Designing a nanobody against a Thermanaeromonas oxidoreductase domain

The site poses a mixed chemical problem: a binder must cover greasy side chains, find partners for exposed backbone groups and accommodate charges of both signs. It belongs to a pyruvate/ketoisovalerate oxidoreductase catalytic domain-containing protein from Thermanaeromonas. All structures here are computed, and each change in binding comes from a prediction of the interface, not a measurement.

Target sequence: MIELRFHGRYGQPVTPWAMAVATKALQQGRYVQVFENFGAFRSGAPMHTTVRISDNFIYTRSSNHTSPDIVVVLDNSLFGVTDVTRGLKPGGIVVAAGLQPEGLQALKDFRFISVPVPPGAGQEERKNALLEALADLGVIKRD

Starting nanobody: EVQLVESGGGLVQAGGSLRLSCVASGITISGRFMAWYRQPPGNERDWVATIRGDYTLYADSVKGRFTVSRDNAKNTLYLQMNSLEPEDTATYYCWDIMNNIWGQGTLVTVSS

Predicted starting complex, target first:
Amino acid sequence: MIELRFHGRYGQPVTPWAMAVATKALQQGRYVQVFENFGAFRSGAPMHTTVRISDNFIYTRSSNHTSPDIVVVLDNSLFGVTDVTRGLKPGGIVVAAGLQPEGLQALKDFRFISVPVPPGAGQEERKNALLEALADLGVIKRD
Amino acid sequence: EVQLVESGGGLVQAGGSLRLSCVASGITISGRFMAWYRQPPGNERDWVATIRGDYTLYADSVKGRFTVSRDNAKNTLYLQMNSLEPEDTATYYCWDIMNNIWGQGTLVTVSS
């Protein structure tokens, strides 16, 4: 089983993007779970959506403290607001677009990957860069 | 200090099988994000397979023919390649995603 956690803000398409990953895995005959976690139901509040993918039936239920293998940060403003690494497994990966927050790479138990984006890139370009990086890692398939 | 050493490449006829090995030192391979890539002659590196814990993912071109596995006691990652085709001819690399370390590669040549 692999667990991905997509971090964004309420009002952003966090769950639709997580669902695109889950739907692809389901179409390949894998078992999936998807759950949302909200801090508050207001625009701009931090939120995350978790995806679990397995070749076997998934018996575990979600909790408020998930344990991801991969964290995908869809909005870089979150690095100043929430601990996106909470519950990240040893050897886990954090992927973000166009930012390298100082100090995260000093943690010996995980890797931070900043994907380059053009100056002034919008959210769609940043999403595409993040999905491409996940495909390059072989975590998800490319279309 | 992290090193990955691939072996098991060679010349094989189409329809044949090979098992590639990637021996790791300076890291413990158990549960780790690891991948196999291949570089066909004159082309870029292509993703083949990824493993993390019990999770595996394969490129469509190799699914059902190739199997990634590991032996934690030998600190070794494997790629079992069955039903080999001439299009599988490439240098095969293992990759430690955590440290961004590649092995030197092992050449596989599949003849008609």

Residues are numbered sequentially along each chain, without an antibody numbering scheme. Each mutant is built from and compared with the template, the best design so far.

Problem. The nanobody's Tyr58, in CDR2, hydrogen-bonds through its backbone to the target's Lys141, and Trp95, in CDR3, rests against the target's Leu137. What follows from Y58L with W95Y?

Solution. This mutant is expected to be a much weaker binder, and it has no reliable modelled position. A smaller ring may cover Leu137 less well, but either mutation could be responsible.

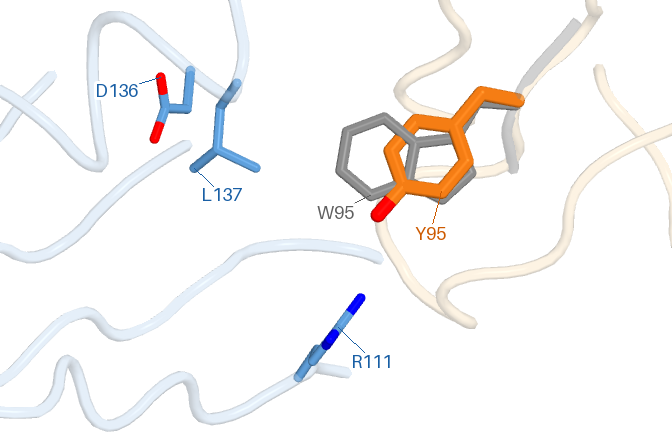
W95Y near target Arg111, Asp136 and Leu137, with the old side chain gray, the new one orange and target residues blue. Throughout, dashed lines are the polar contacts of just the one model drawn; the text goes by what most predictions agree on, which may be fewer bonds.

Problem. Phe33, in CDR1, touches the target's Ile2, Asp69, Ile70 and Ile93, while Asn100, in CDR3, lies against target Arg111. How does F33W with N100D fare?

Solution. A much stronger binder is expected, and this mutant becomes the template. Trp33 keeps the old contacts, reaches target Leu137 and Val139, and hydrogen-bonds to the Leu137 backbone. Asp100 adds a salt bridge with Arg111. Nearby, the nanobody's Tyr55 gains hydrogen bonds to the target while Thr50 and Thr56 lose some bonding. Both the larger ring and the complementary charge plausibly help, but their shares cannot be separated.

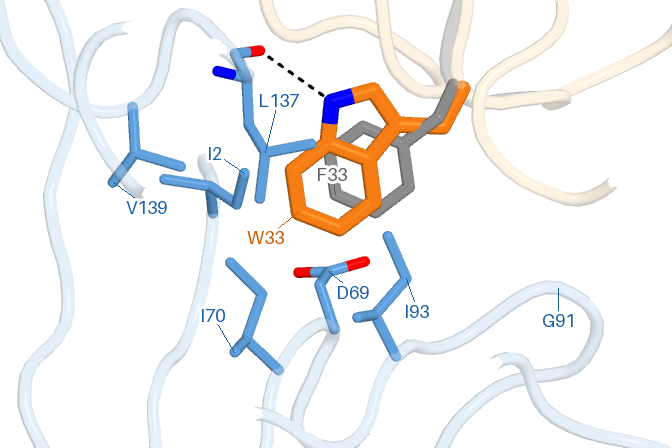
F33W among target Ile2, Asp69, Ile70, Ile93, Leu137 and Val139.

Problem. Arg52, in CDR2, forms a salt bridge with target Asp69 and a hydrogen bond to the target's Pro90 backbone. Trp95 touches target Leu137. What do R52K and W95P do together?

Solution. The pair is expected to give a far weaker binder, with no dependable docking arrangement. Lysine keeps the charge but may not bridge both partners, and proline removes a broad ring and constrains the backbone. Either could matter.

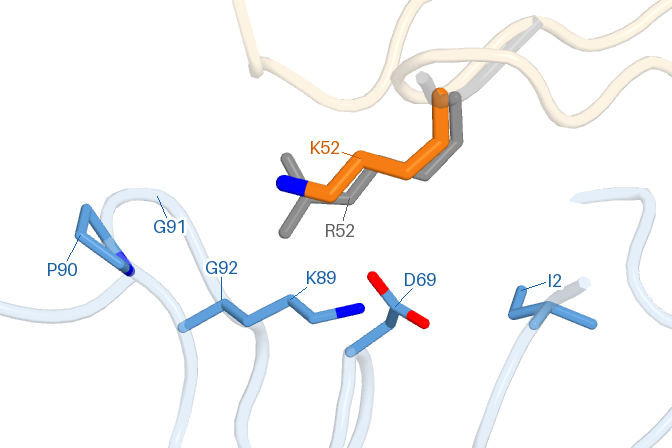
R52K near target Asp69, Lys89 and Pro90.

Problem. Tyr55, in CDR2, touches the target's Met1 and Ile2 and hydrogen-bonds to its Arg30 and the backbone of Gly138 and Val139. Asp100 pairs with target Arg111. What is the effect of Y55N with D100L?

Solution. Expect a much weaker binder, whose placement is uncertain. Asparagine lacks tyrosine's reach and leucine cannot form a salt bridge, so both are plausible causes.

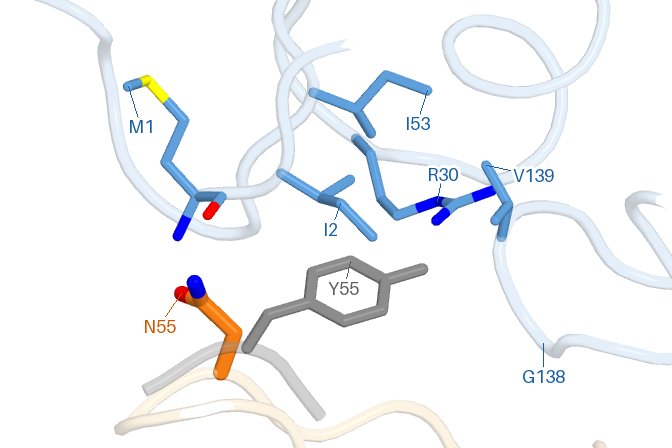
Y55N near target Met1, Ile2, Arg30, Gly138 and Val139.

Problem. Leu57, in CDR2, nestles against the target's Arg30, Gly138, Ile140 and Lys141. How does the similarly sized but polar side chain of L57N compare?

Solution. It is expected to make a weaker binder. Asn57 hydrogen-bonds to Arg30 and the Gly138 backbone, but leucine's packing is gone, and the nanobody's Tyr55 loses its bonds to those same partners. The new bonds probably fail to repay these losses.

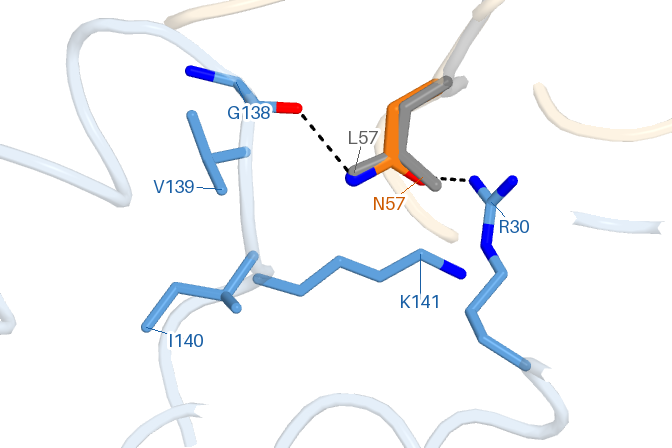
L57N beside target Arg30, Gly138, Ile140 and Lys141.

Problem. Arg52 links target Asp69 and Pro90, whereas Thr56, also in CDR2, only grazes target Asp55. What happens with R52K and T56K?

Solution. The expected result is a far weaker binder that the prediction cannot place with confidence. Both mutants containing Lys52 fare badly, which suggests that charge alone is insufficient there, although neither isolates that mutation.

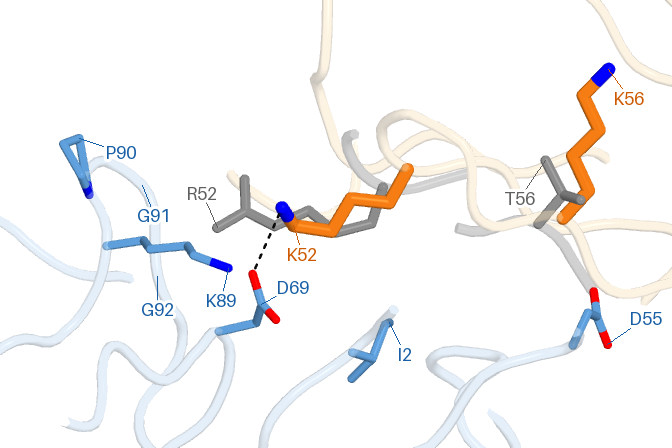
R52K and T56K with target Asp55, Asp69 and Pro90.

Problem. R52N alone puts a short, neutral amide where arginine meets target Asp69 and the Pro90 backbone. What is the outcome?

Solution. This mutant is expected to be a much weaker binder, and no trustworthy pose emerges. Here the loss belongs to position 52, which probably needs arginine's combination of length, charge and hydrogen-bond donors.

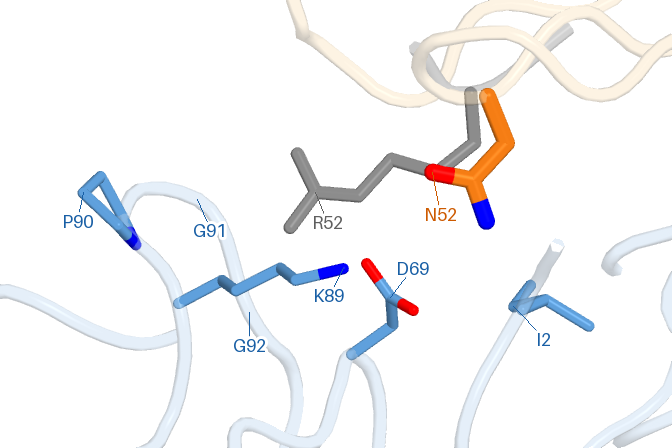
R52N near target Asp69, Lys89 and Pro90.

Problem. Ile97, in CDR3, touches target Leu137 and hydrogen-bonds through its backbone to target Arg111. What does removing one carbon with I97V do?

Solution. The mutant is expected to be a stronger binder and takes over as the template, keeping Trp33 and Asp100. Val97 preserves both interactions and also meets target Ile93. The smaller side chain may settle more closely into this nonpolar patch.

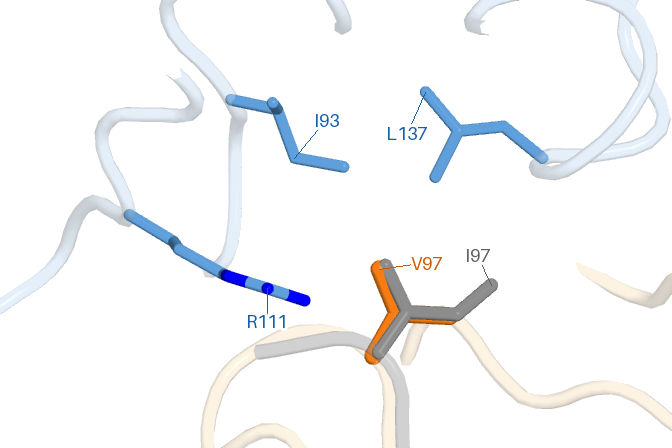
I97V beside target Ile93, Arg111 and Leu137.

Problem. Val97 now sits against target Ile93 and Leu137, with its backbone bonded to Arg111. How does V97L fare?

Solution. A far weaker binder is expected, with no settled position on the target. Leucine is bulkier and branches farther from the backbone than valine. Since isoleucine is tolerated but valine preferred, the site seems to favor compact, beta-branched side chains.

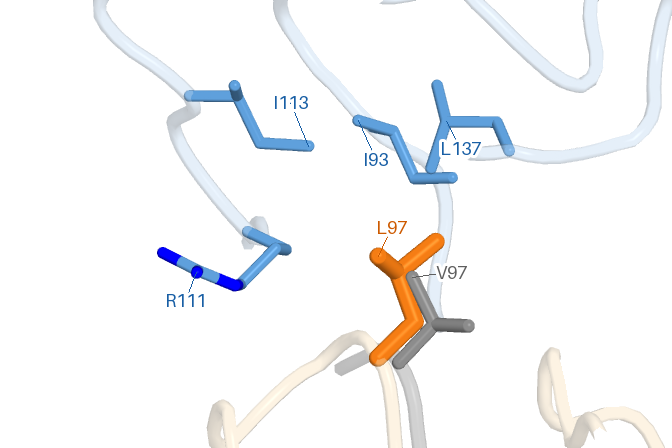
V97L near target Ile93, Arg111, Ile113 and Leu137.

Problem. Thr50, in CDR2, contacts target Leu137 and Gly138 and hydrogen-bonds to the Leu137 backbone. What does T50R bring?

Solution. Arginine is expected to make a much weaker binder, and the modelled complex is unreliable. A long, charged side chain probably cannot fit where threonine lies so near the target's backbone.

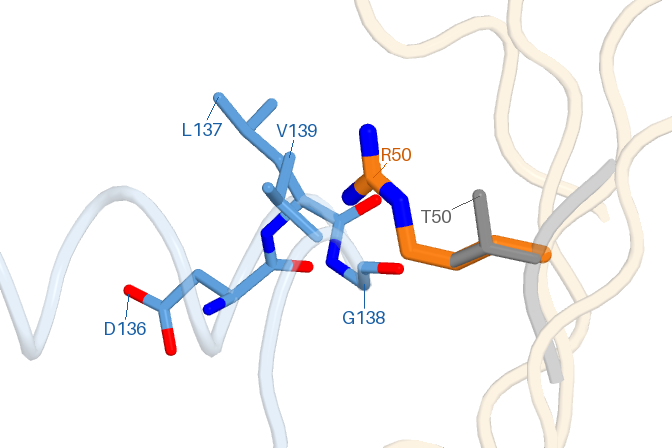
T50R near target Asp136, Leu137, Gly138 and Val139.

Problem. Arg52 pairs with target Asp69, and Asp100 with target Arg111. What comes of R52Y with D100T?

Solution. This mutant is also expected to be a far weaker binder, without a convincing pose. Neither replacement can form a salt bridge. The result fits the need for Arg52 but says little about Thr100 itself.

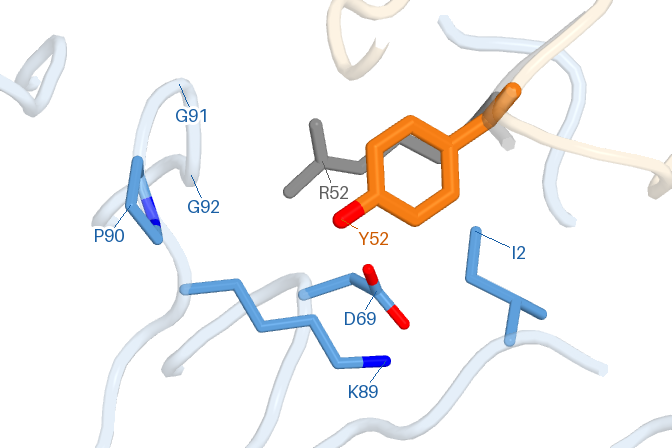
R52Y near target Asp69, Lys89 and Pro90.

Problem. Trp33 spans the target's nonpolar patch from Ile2 to Val139 and bonds to its Leu137 backbone. Leu57 lies against target Arg30, Gly138, Ile140 and Lys141. How do W33P and L57T perform together?

Solution. Expect a much weaker binder, with its orientation left in doubt. Proline offers neither tryptophan's surface nor its hydrogen-bond donor, and threonine is shorter and more polar than leucine. Both may contribute.

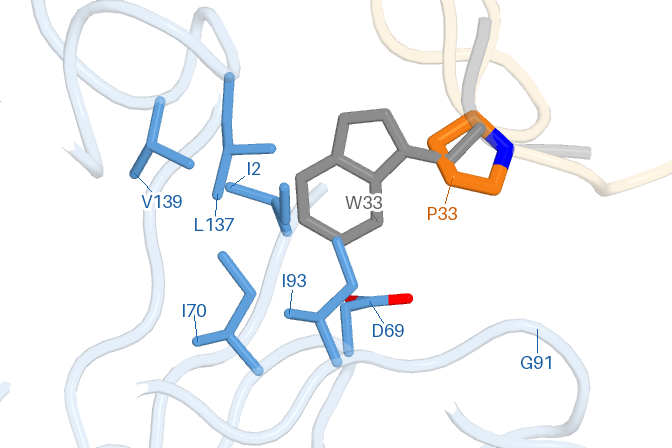
W33P among target Ile2, Asp69, Ile70, Ile93, Leu137 and Val139.

Problem. With Trp33 in place, L57T alters the leucine beside target Ile140 and Lys141, and D100S alters the partner of target Arg111. What is the result?

Solution. The mutant is expected to be a far weaker binder and cannot be docked reliably. Lost nonpolar contact and a lost charge pair are both reasonable explanations.

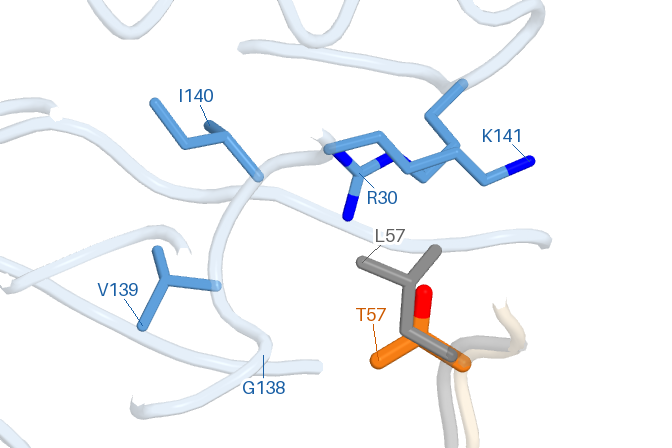
L57T beside target Arg30, Gly138, Ile140 and Lys141.

Problem. Y55F removes the hydroxyl from a residue that bonds to target Arg30, Gly138 and Val139. D100E lengthens the acid paired with target Arg111. How do these conservative mutations fare?

Solution. Together they are expected to yield a much weaker binder, again with no credible pose. The hydroxyl may be essential, or glutamate may misplace the charge; this mutant cannot distinguish the two.

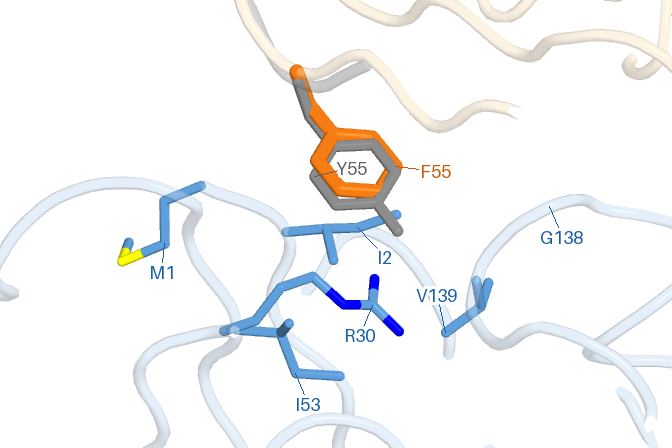
Y55F near target Met1, Ile2, Arg30, Gly138 and Val139.

Problem. L57Q places a longer amide where leucine touches target Arg30, Gly138, Ile140 and Lys141. What happens?

Solution. A far weaker binder is expected. Gln57 keeps contact only with Lys141, and the nanobody's Thr50 loses touch with Gly138. Every polar replacement tried here accompanies a loss, suggesting that leucine's nonpolar shape matters.

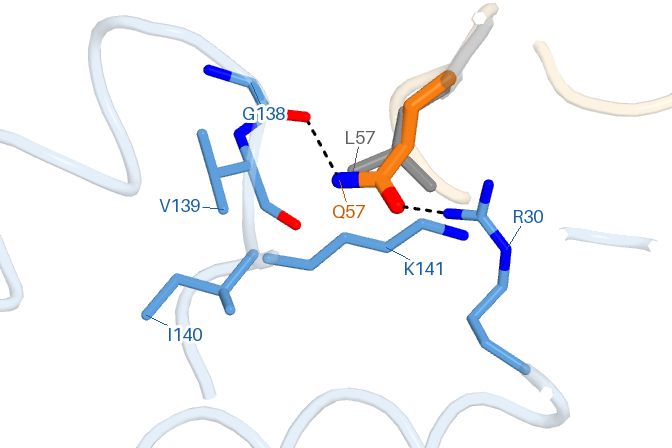
L57Q beside target Arg30, Gly138, Ile140 and Lys141.

The best design carries F33W, I97V and N100D. It has a confidently modelled interface and is expected to be a much stronger binder than the starting nanobody.

Final sequence: EVQLVESGGGLVQAGGSLRLSCVASGITISGRWMAWYRQPPGNERDWVATIRGDYTLYADSVKGRFTVSRDNAKNTLYLQMNSLEPEDTATYYCWDVMNDIWGQGTLVTVSS

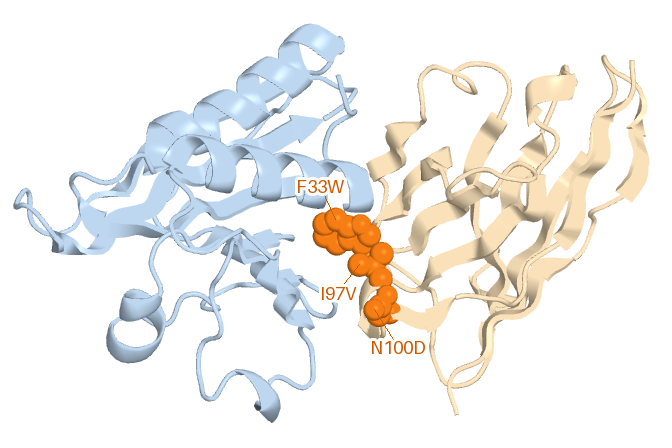
The final complex, with the target pale blue, the nanobody pale orange and side chains that differ from the start as orange spheres.

For this target, the predictions favor a broad aromatic at nanobody position 33, a compact valine at 97 and a nonpolar leucine at 57. They favor a small residue such as threonine at 50, close to the target's backbone, and arginine at 52, facing its Asp69 and Pro90. Asp100 opposite target Arg111, Tyr55 with its hydrogen bonds and Trp95 against target Leu137 also look worth keeping, though these positions, like 33, change only in paired mutations. The predictions argue against a long, charged side chain at 50, leucine at 97, polar residues at 57 and replacing Arg52. Even chemically similar substitutions deserve caution, because exact shape and reach appear to count.